Scientist: The target is an archaeal MBL fold metallo-hydrolase: MDAQMEIFWLGHASFKIKMFSGRIIYLDPYNIKNGEENADIIVSSHSHGDHFSRSDIKKIWKDDTILLGPVSIADSLLKFDGQALEIGEEFAYKDFTIELFPAYTIKKGTHPKSNNWVGTIIESAGKSVYHAGDTERIPEMKELASRKITVALLPCGGTYTMDFEEATDAALDIQPEIVVPMHNWEKDLNPFRELMAKKDSKIKVEILTKKSLKI

The starting design is a 92-residue minibinder: MDEIQRNMRRALRILIRYGAIDAFFVRRRGPGYVIYVVRSPEPFDRREEVYRELARAFSAEQRSIMRRLAELILNGRFAPGADIYFDPERDR

Folding the sequences together gives this model.
Amino acid sequence: MDAQMEIFWLGHASFKIKMFSGRIIYLDPYNIKNGEENADIIVSSHSHGDHFSRSDIKKIWKDDTILLGPVSIADSLLKFDGQALEIGEEFAYKDFTIELFPAYTIKKGTHPKSNNWVGTIIESAGKSVYHAGDTERIPEMKELASRKITVALLPCGGTYTMDFEEATDAALDIQPEIVVPMHNWEKDLNPFRELMAKKDSKIKVEILTKKSLKI
Amino acid sequence: MDEIQRNMRRALRILIRYGAIDAFFVRRRGPGYVIYVVRSPEPFDRREEVYRELARAFSAEQRSIMRRLAELILNGRFAPGADIYFDPERDR
């Protein structure tokens, strides 16, 4: 079967998604290596430098690149003539759609809800990727269960975002086919896999440090 | 999302299918909508095919609204990514 998307983890919260059409989407580009493919679309979840890096954006920039992000970072987006989206708005491109979703911390102070920062949902031909951004487990994640998310990319580092326990509980709320732990601050991810399997073995775990994921 | 916005998105997807535009999003603004549109770089000459598809896809009342939207985009001169205002009840 032909894959609709191929997902590459570039480290931290940074991902490249290659669509079946050949279109390239980057999520939260950071520490991008020279020679990476140029972007058709870049989505930045919020304004922290490890999720919005001007120097890394320039490495993957071409004349028709579209930069997207939430209205809350509109000033940062303007430097690249970027487009600010509100949560609930859908950006439709030829073969896929991009939509923003809430992302915030409740007990940690680093990503308060009032900042209106985001995760991102990308959908193509019945397959979908949810990039959670920097977030704790939030009530809105239960709403995603009806969306039939194919892959959820969840932060799990613990200090500024969810830890392994909270991230696997968030996966139970979301009910994705596959969960990909990210933003782990170099922690070993095998315990995440074991914990997820204990909580619900129907949710597959993919660790993308040395491989891509085709869906 | 209200019914008009849902129908506008359907019409805009038809424009994508026929190669007139590459991307869009729609945001409600006052009595109308702001539509961000990325025009395809290729010359567009399938206007009548689009109008026939809109006639097939929508009811008589919705058809005239969606045709006006398509004409606004197809007749417009704008940069490769531009905001366009459309009021389904008043914009001409």
């Amino acid at each position: 079967m032909d894959a609709q998307m191929e997902i590459f983890w570039l480290g931290h919260a940074s991902f490249k998604i290659k669509m079946f059409s050949g279109r390239i989407i980057y999520l939260d580009p950071y520490n991008i290596k020279n020679g990476e493919e140029n972007a058709d679309i870049i989505v930045s979840s919020h304004s922290h430098g490890d999720h919005f890096s001007r120097s890394d954006i320039k490495k993957i920039w071409k004349d028709d690149t579209i930069l997207l992000g939430p209205v809350s970072i509109a000033d940062s987006l303007l430097k690249f003539d970027g487009q600010a989206l509100e949560i609930g708005e859908e950006f439709a491109y030829k073969d896929f759609t991009i939509e923003l979703f809430p992302a915030y911390t409740i007990k940690k102070g680093t990503h308060p809800k009032s900042n209106n920062w985001v995760g991102t949902i990308i959908e193509s031909a019945g397959k979908s990727v949810y990039h959670a951004g920097d977030t704790e487990r939030i009530p809105e994640m239960k709403e995603l269960a009806s969306r039939k998310i194919t892959v959820a990319l969840l932060p799990c580092g613990g200090t500024y975002t969810m830890d392994f326990e909270e991230a696997t509980d968030a996966a139970l709320d979301i009910q994705p086919e596959i969960v990909v732990p990210m933003h782990n601050w170099e922690k070993d991810l095998n315990p995440f896999r074991e914990l997820m399997a204990k909580k619900d073995s129907k949710i597959k775990v993919e660790i993308l440090t040395k491989k891509s994921l085709k869906i | 999302m209200d019914e008009i916005q849902r129908n506008m998105r359907r019409a805009l997807r038809i424009l994508i299918r026929y190669g007139a535009i590459d991307a869009f999003f729609v945001r409600r603004r006052g009595p109308g909508y702001v539509i961000y549109v990325v025009r395809s770089p290729e010359p567009f000459d399938r206007r009548e095919e689009v109008y026939r598809e809109l006639a097939r896809a929508f009811s008589a009342e919705q058809r005239s609204i969606m045709r006006r939207l398509a004409e606004l985009i197809l007749n417009g001169r704008f940069a490769p990514g531009a905001d366009i205002y459309f009021d389904p009840e008043r914009d001409r």

Where do they meet?

Colleague: Binder residues 22 to 27 run alongside the target strand containing Phe91, Ala92 and Tyr93, with support from the binder's first helix and second strand. All structures and changes in binding here are computed, not measured.

Scientist: In the binder's first helix, Arg13 forms a salt bridge with target Glu90. Is binding worse or better with arginine 13 to isoleucine?

Colleague: Most likely neither. Isoleucine makes no steady contact, so the bridge seems dispensable.

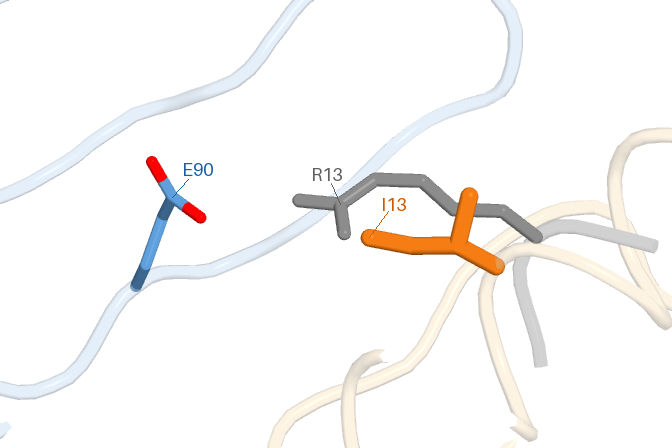
Arginine 13 to isoleucine near Glu90, with the old side chain gray, the new one orange and target residues blue. Each close-up shows one of several predicted models, with close polar atoms joined by dashes; the text counts only contacts that most of the models share.

Scientist: Ile16, in that helix, rests against target Lys94. Does isoleucine 16 to tryptophan improve affinity?

Colleague: No, predicted affinity drops sharply. The variant has no reliable placement on the target; perhaps the large ring doesn't fit.

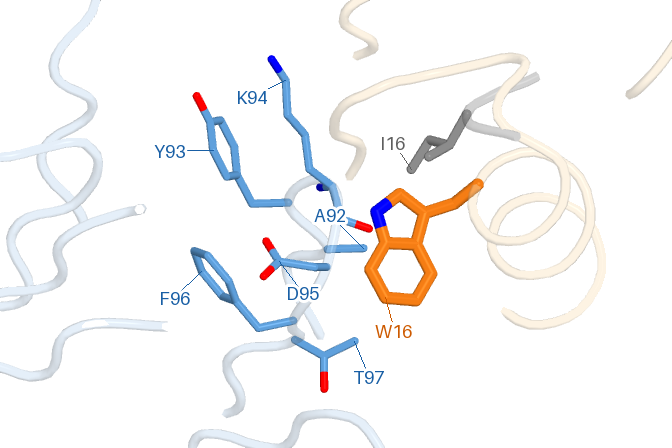
Isoleucine 16 to tryptophan, with target residues Ala92 to Thr97.

Scientist: How does arginine 13 to tyrosine, at the Glu90 bridge, affect the bound state?

Colleague: It is essentially unaltered in the prediction. Tyrosine lies against target Ala92 instead, without evident benefit.

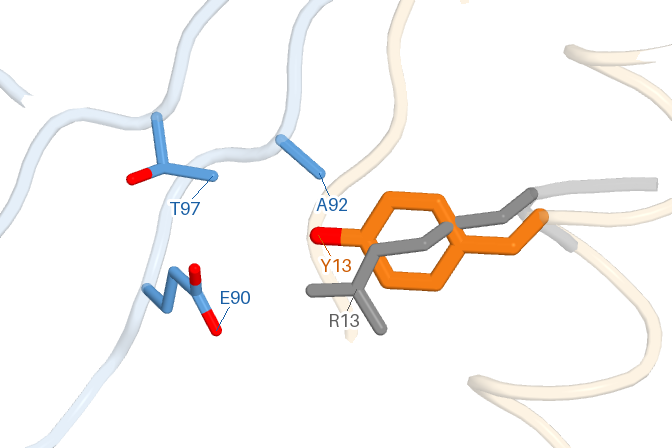
Arginine 13 to tyrosine, with target Glu90, Ala92 and Thr97.

Scientist: Binder Phe24 packs against target Ala92, and their backbones hydrogen-bond. What does phenylalanine 24 to leucine do to the complex?

Colleague: It is predicted to weaken it greatly, leaving the binding arrangement uncertain. The ring may provide packing that leucine cannot.

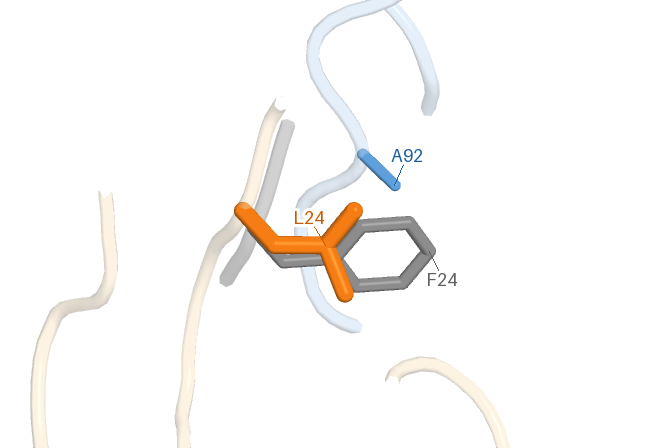
Phenylalanine 24 to leucine beside target Ala92.

Scientist: Back at Ile16, against target Lys94, is isoleucine 16 to arginine worse or better?

Colleague: Worse, most likely, again without a dependable placement. Both replacements reach farther than isoleucine, suggesting limited room, and arginine also brings positive charge near a lysine.

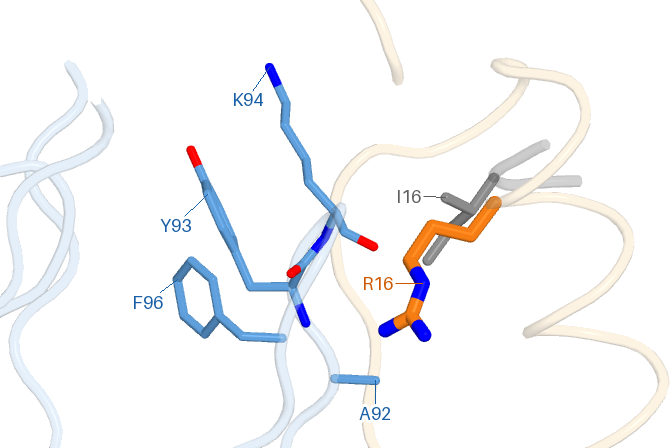
Isoleucine 16 to arginine, with target Ala92, Tyr93, Lys94 and Phe96.

Scientist: Gly81, in the binder's third strand, has no steady target contact. Does glycine 81 to arginine improve affinity?

Colleague: Yes, predicted affinity improves greatly, and this variant becomes the current lead. Arginine hydrogen-bonds to the backbone of target Asp63, Asp64 and Thr65 and packs against Asp64. Its length and positive charge probably suit that acidic stretch.

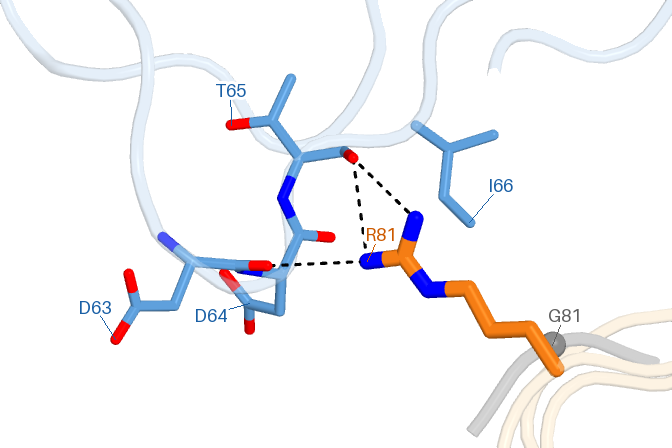
Glycine 81 to arginine, with target Asp63, Asp64, Thr65 and Ile66.

Scientist: With Arg81 present, Phe24 still pairs with target Ala92. How does phenylalanine 24 to leucine affect the bound state now?

Colleague: The modelled complex is strongly destabilised. Leucine keeps both the backbone bond and the packing, so the contacts don't explain it. The ring may fit more closely or support the binder's fold.

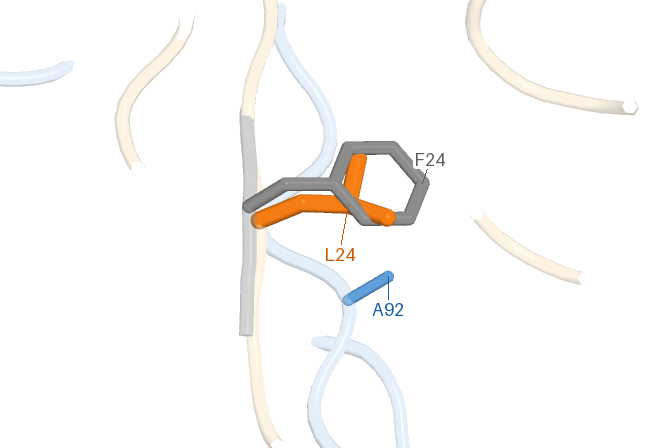
Phenylalanine 24 to leucine in the Arg81 design, beside target Ala92.

Scientist: Binder Asp83, also in the third strand, only grazes target Gln83. What does aspartate 83 to arginine do to the complex?

Colleague: It is expected to strengthen it, and joins Arg81 in the current lead. Arginine hydrogen-bonds to target Gln83, probably helped by its longer reach, and removes a negative charge near an acidic surface.

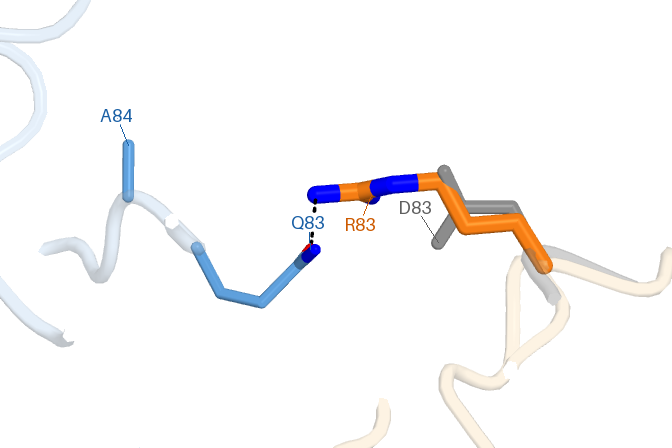
Aspartate 83 to arginine, with target Gln83 and Ala84.

Scientist: Phe25, in the binder's first strand, packs against target Gln83, Leu85 and Phe91. Is phenylalanine 25 to serine worse or better?

Colleague: Better, most likely, so the current lead takes it too. Serine hydrogen-bonds to target Glu89 and touches Phe91, while binder Val38 now meets target Ile66. The smaller side chain may let the surfaces settle together.

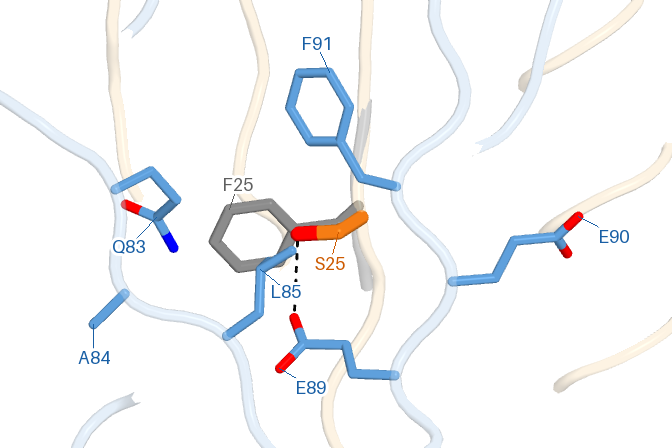
Phenylalanine 25 to serine, with target Gln83, Ala84, Leu85, Glu89, Glu90 and Phe91.

Scientist: Ile35, in the binder's second strand, makes no lasting target contact. Does isoleucine 35 to valine improve affinity?

Colleague: No, predicted affinity is steady, and the lead stands. Valine also stays clear of the target, and both residues suit a strand.

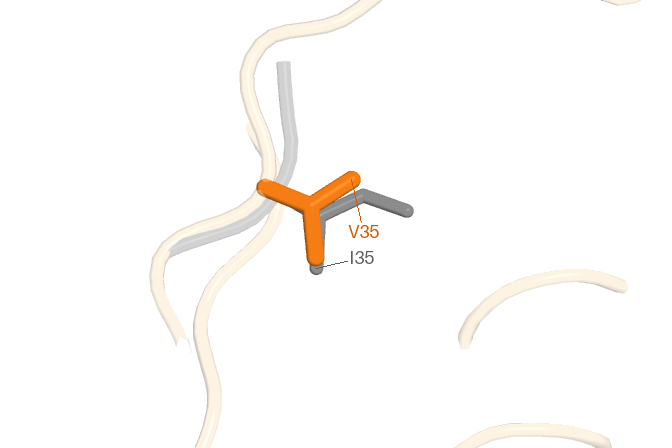
Isoleucine 35 to valine, with no target residue close enough to draw.

Scientist: The lead's Arg13 still bridges to target Glu90. How does arginine 13 to alanine affect the bound state?

Colleague: It is about the same in the prediction. Alanine loses the contact. With isoleucine and tyrosine also tolerated, the bridge probably contributes little, as is common for exposed charge pairs.

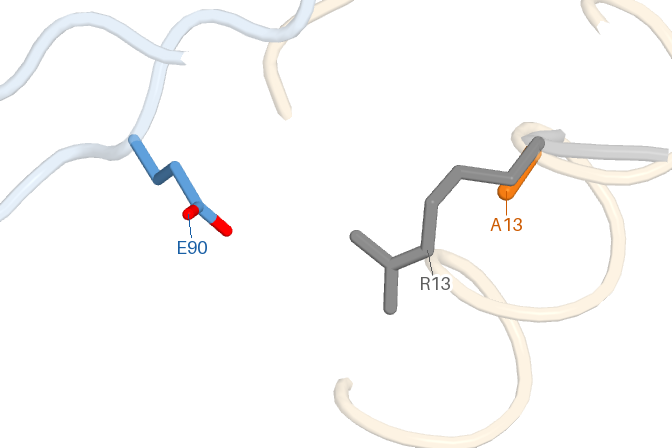
Arginine 13 to alanine near target Glu90.

Scientist: Ile4, early in the binder's first helix, has no steady target contact. What does isoleucine 4 to valine do to the complex?

Colleague: Nothing notable is predicted. Valine makes none either, and this small trim is probably too remote to matter.

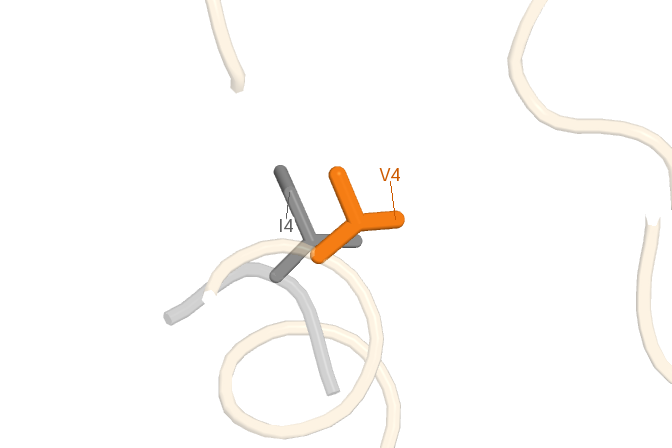
Isoleucine 4 to valine, with no target residue within drawing range.

Scientist: Binder Asp22 holds target Lys94 through a backbone hydrogen bond, packing and a salt bridge. Is aspartate 22 to asparagine worse or better?

Colleague: Most likely neither, so aspartate stays. Asparagine loses only the salt bridge, suggesting that backbone pairing and shape matter more than charge here.

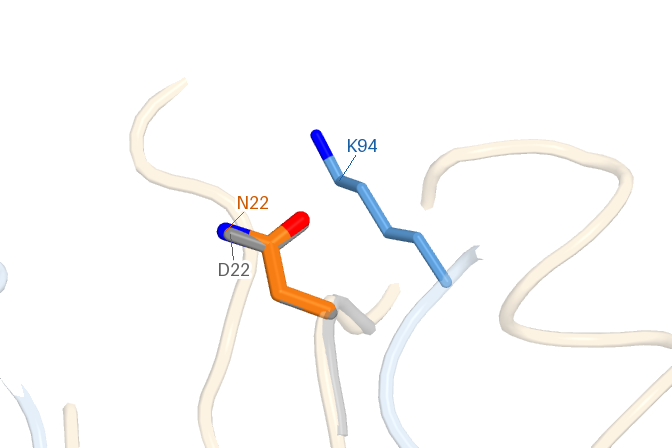
Aspartate 22 to asparagine beside target Lys94.

Scientist: Next door, Ala23 sits against target Phe91 and Tyr93. Does alanine 23 to aspartate improve affinity?

Colleague: No, predicted affinity falls steeply, and no trustworthy arrangement emerges. Burying a larger, charged group against aromatic rings is probably costly.

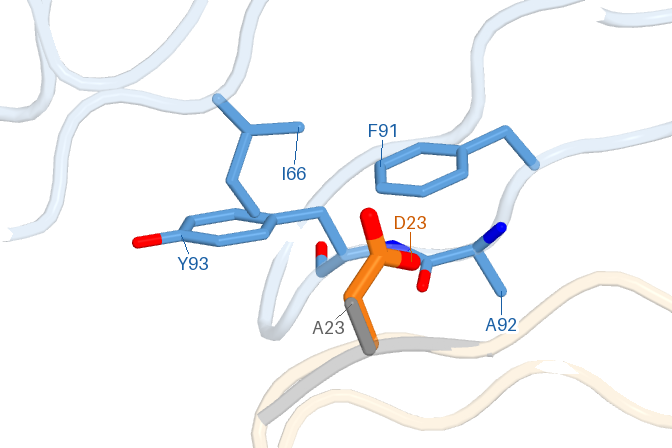
Alanine 23 to aspartate, laid onto the lead's pose, with target Ile66, Phe91, Ala92 and Tyr93.

Scientist: Val38, in the binder's second strand, packs against target Ile66. How does valine 38 to asparagine affect the bound state?

Colleague: It is predicted to be severely destabilised. Asparagine merely brushes target Ile66, Gln83 and Phe91. Binder Tyr36 also loses Phe91, and binder Arg83 loses its bond to Gln83. A polar amide seems to unsettle this hydrophobic patch.

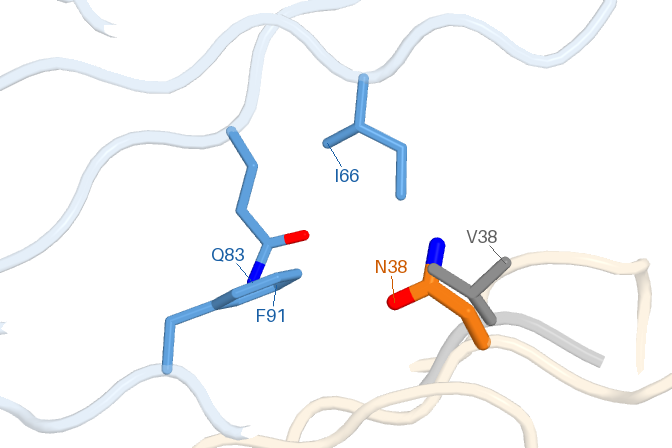
Valine 38 to asparagine, with target Ile66, Gln83 and Phe91.

Scientist: Binder Arg27, in the first strand, forms salt bridges with target Glu86 and Glu89 and hydrogen-bonds to Ala84's backbone. What does arginine 27 to glutamine do to the complex?

Colleague: It is expected to weaken it. Glutamine hydrogen-bonds to Glu89 and packs there, but the bridges and the Ala84 bond disappear, as does Val38's contact with Ile66. A shorter, neutral side chain apparently cannot hold all three partners.

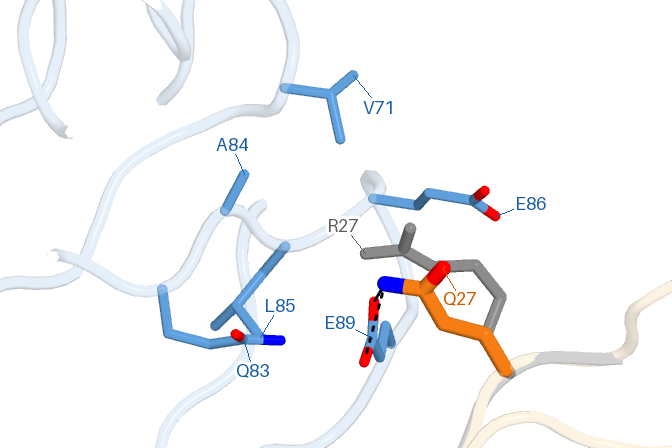
Arginine 27 to glutamine, with target Val71, Gln83, Ala84, Leu85, Glu86 and Glu89.

Scientist: At that same position, among Ala84, Glu86 and Glu89, is arginine 27 to tyrosine worse or better?

Colleague: Much worse, most likely. Tyrosine lies against both glutamates without salt bridges or the Ala84 bond, and Val38 again loses Ile66. Both variants suggest that arginine's charge and hydrogen bonding count here.

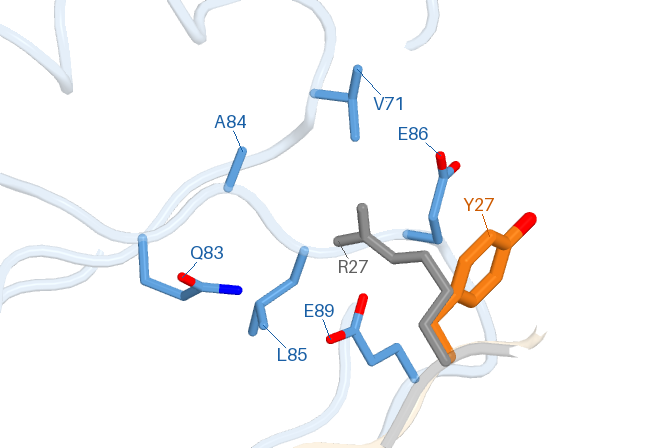
Arginine 27 to tyrosine, with target Val71, Gln83, Ala84, Leu85, Glu86 and Glu89.

Scientist: Which design is best overall?

Colleague: The one combining glycine 81 to arginine, aspartate 83 to arginine and phenylalanine 25 to serine. It is predicted to bind far better than the start, with a confidently modelled interface.

Its sequence is: MDEIQRNMRRALRILIRYGAIDAFSVRRRGPGYVIYVVRSPEPFDRREEVYRELARAFSAEQRSIMRRLAELILNGRFAPRARIYFDPERDR

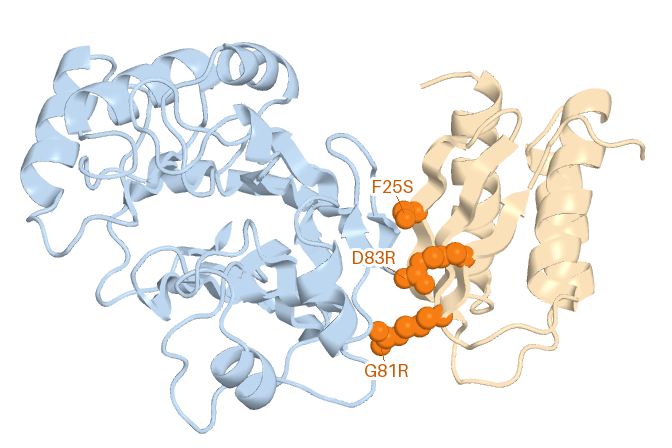
The final complex, with the target pale blue, the binder pale orange and side chains that differ from the start as orange spheres.

Scientist: What does this target want from a binder?

Colleague: The predictions favor a strand whose positions 22 and 24 pair with the backbone of target Lys94 and Ala92. Around it they favor compact nonpolar side chains: Ile16 by target Lys94, Ala23 against Phe91 and Tyr93, and Val38 against Ile66. Position 24 prefers phenylalanine to leucine, while 25 does better with small, polar serine.

They also favor arginines that reach target hydrogen-bond acceptors: 27 at Ala84, Glu86 and Glu89, 81 at the backbone of Asp64 and Thr65, and 83 at Gln83. The charges at binder positions 13 and 22 appear optional. The changes to avoid are longer side chains at 16, charge or polarity at 23 and 38, and loss of the ring at 24 or the arginine at 27.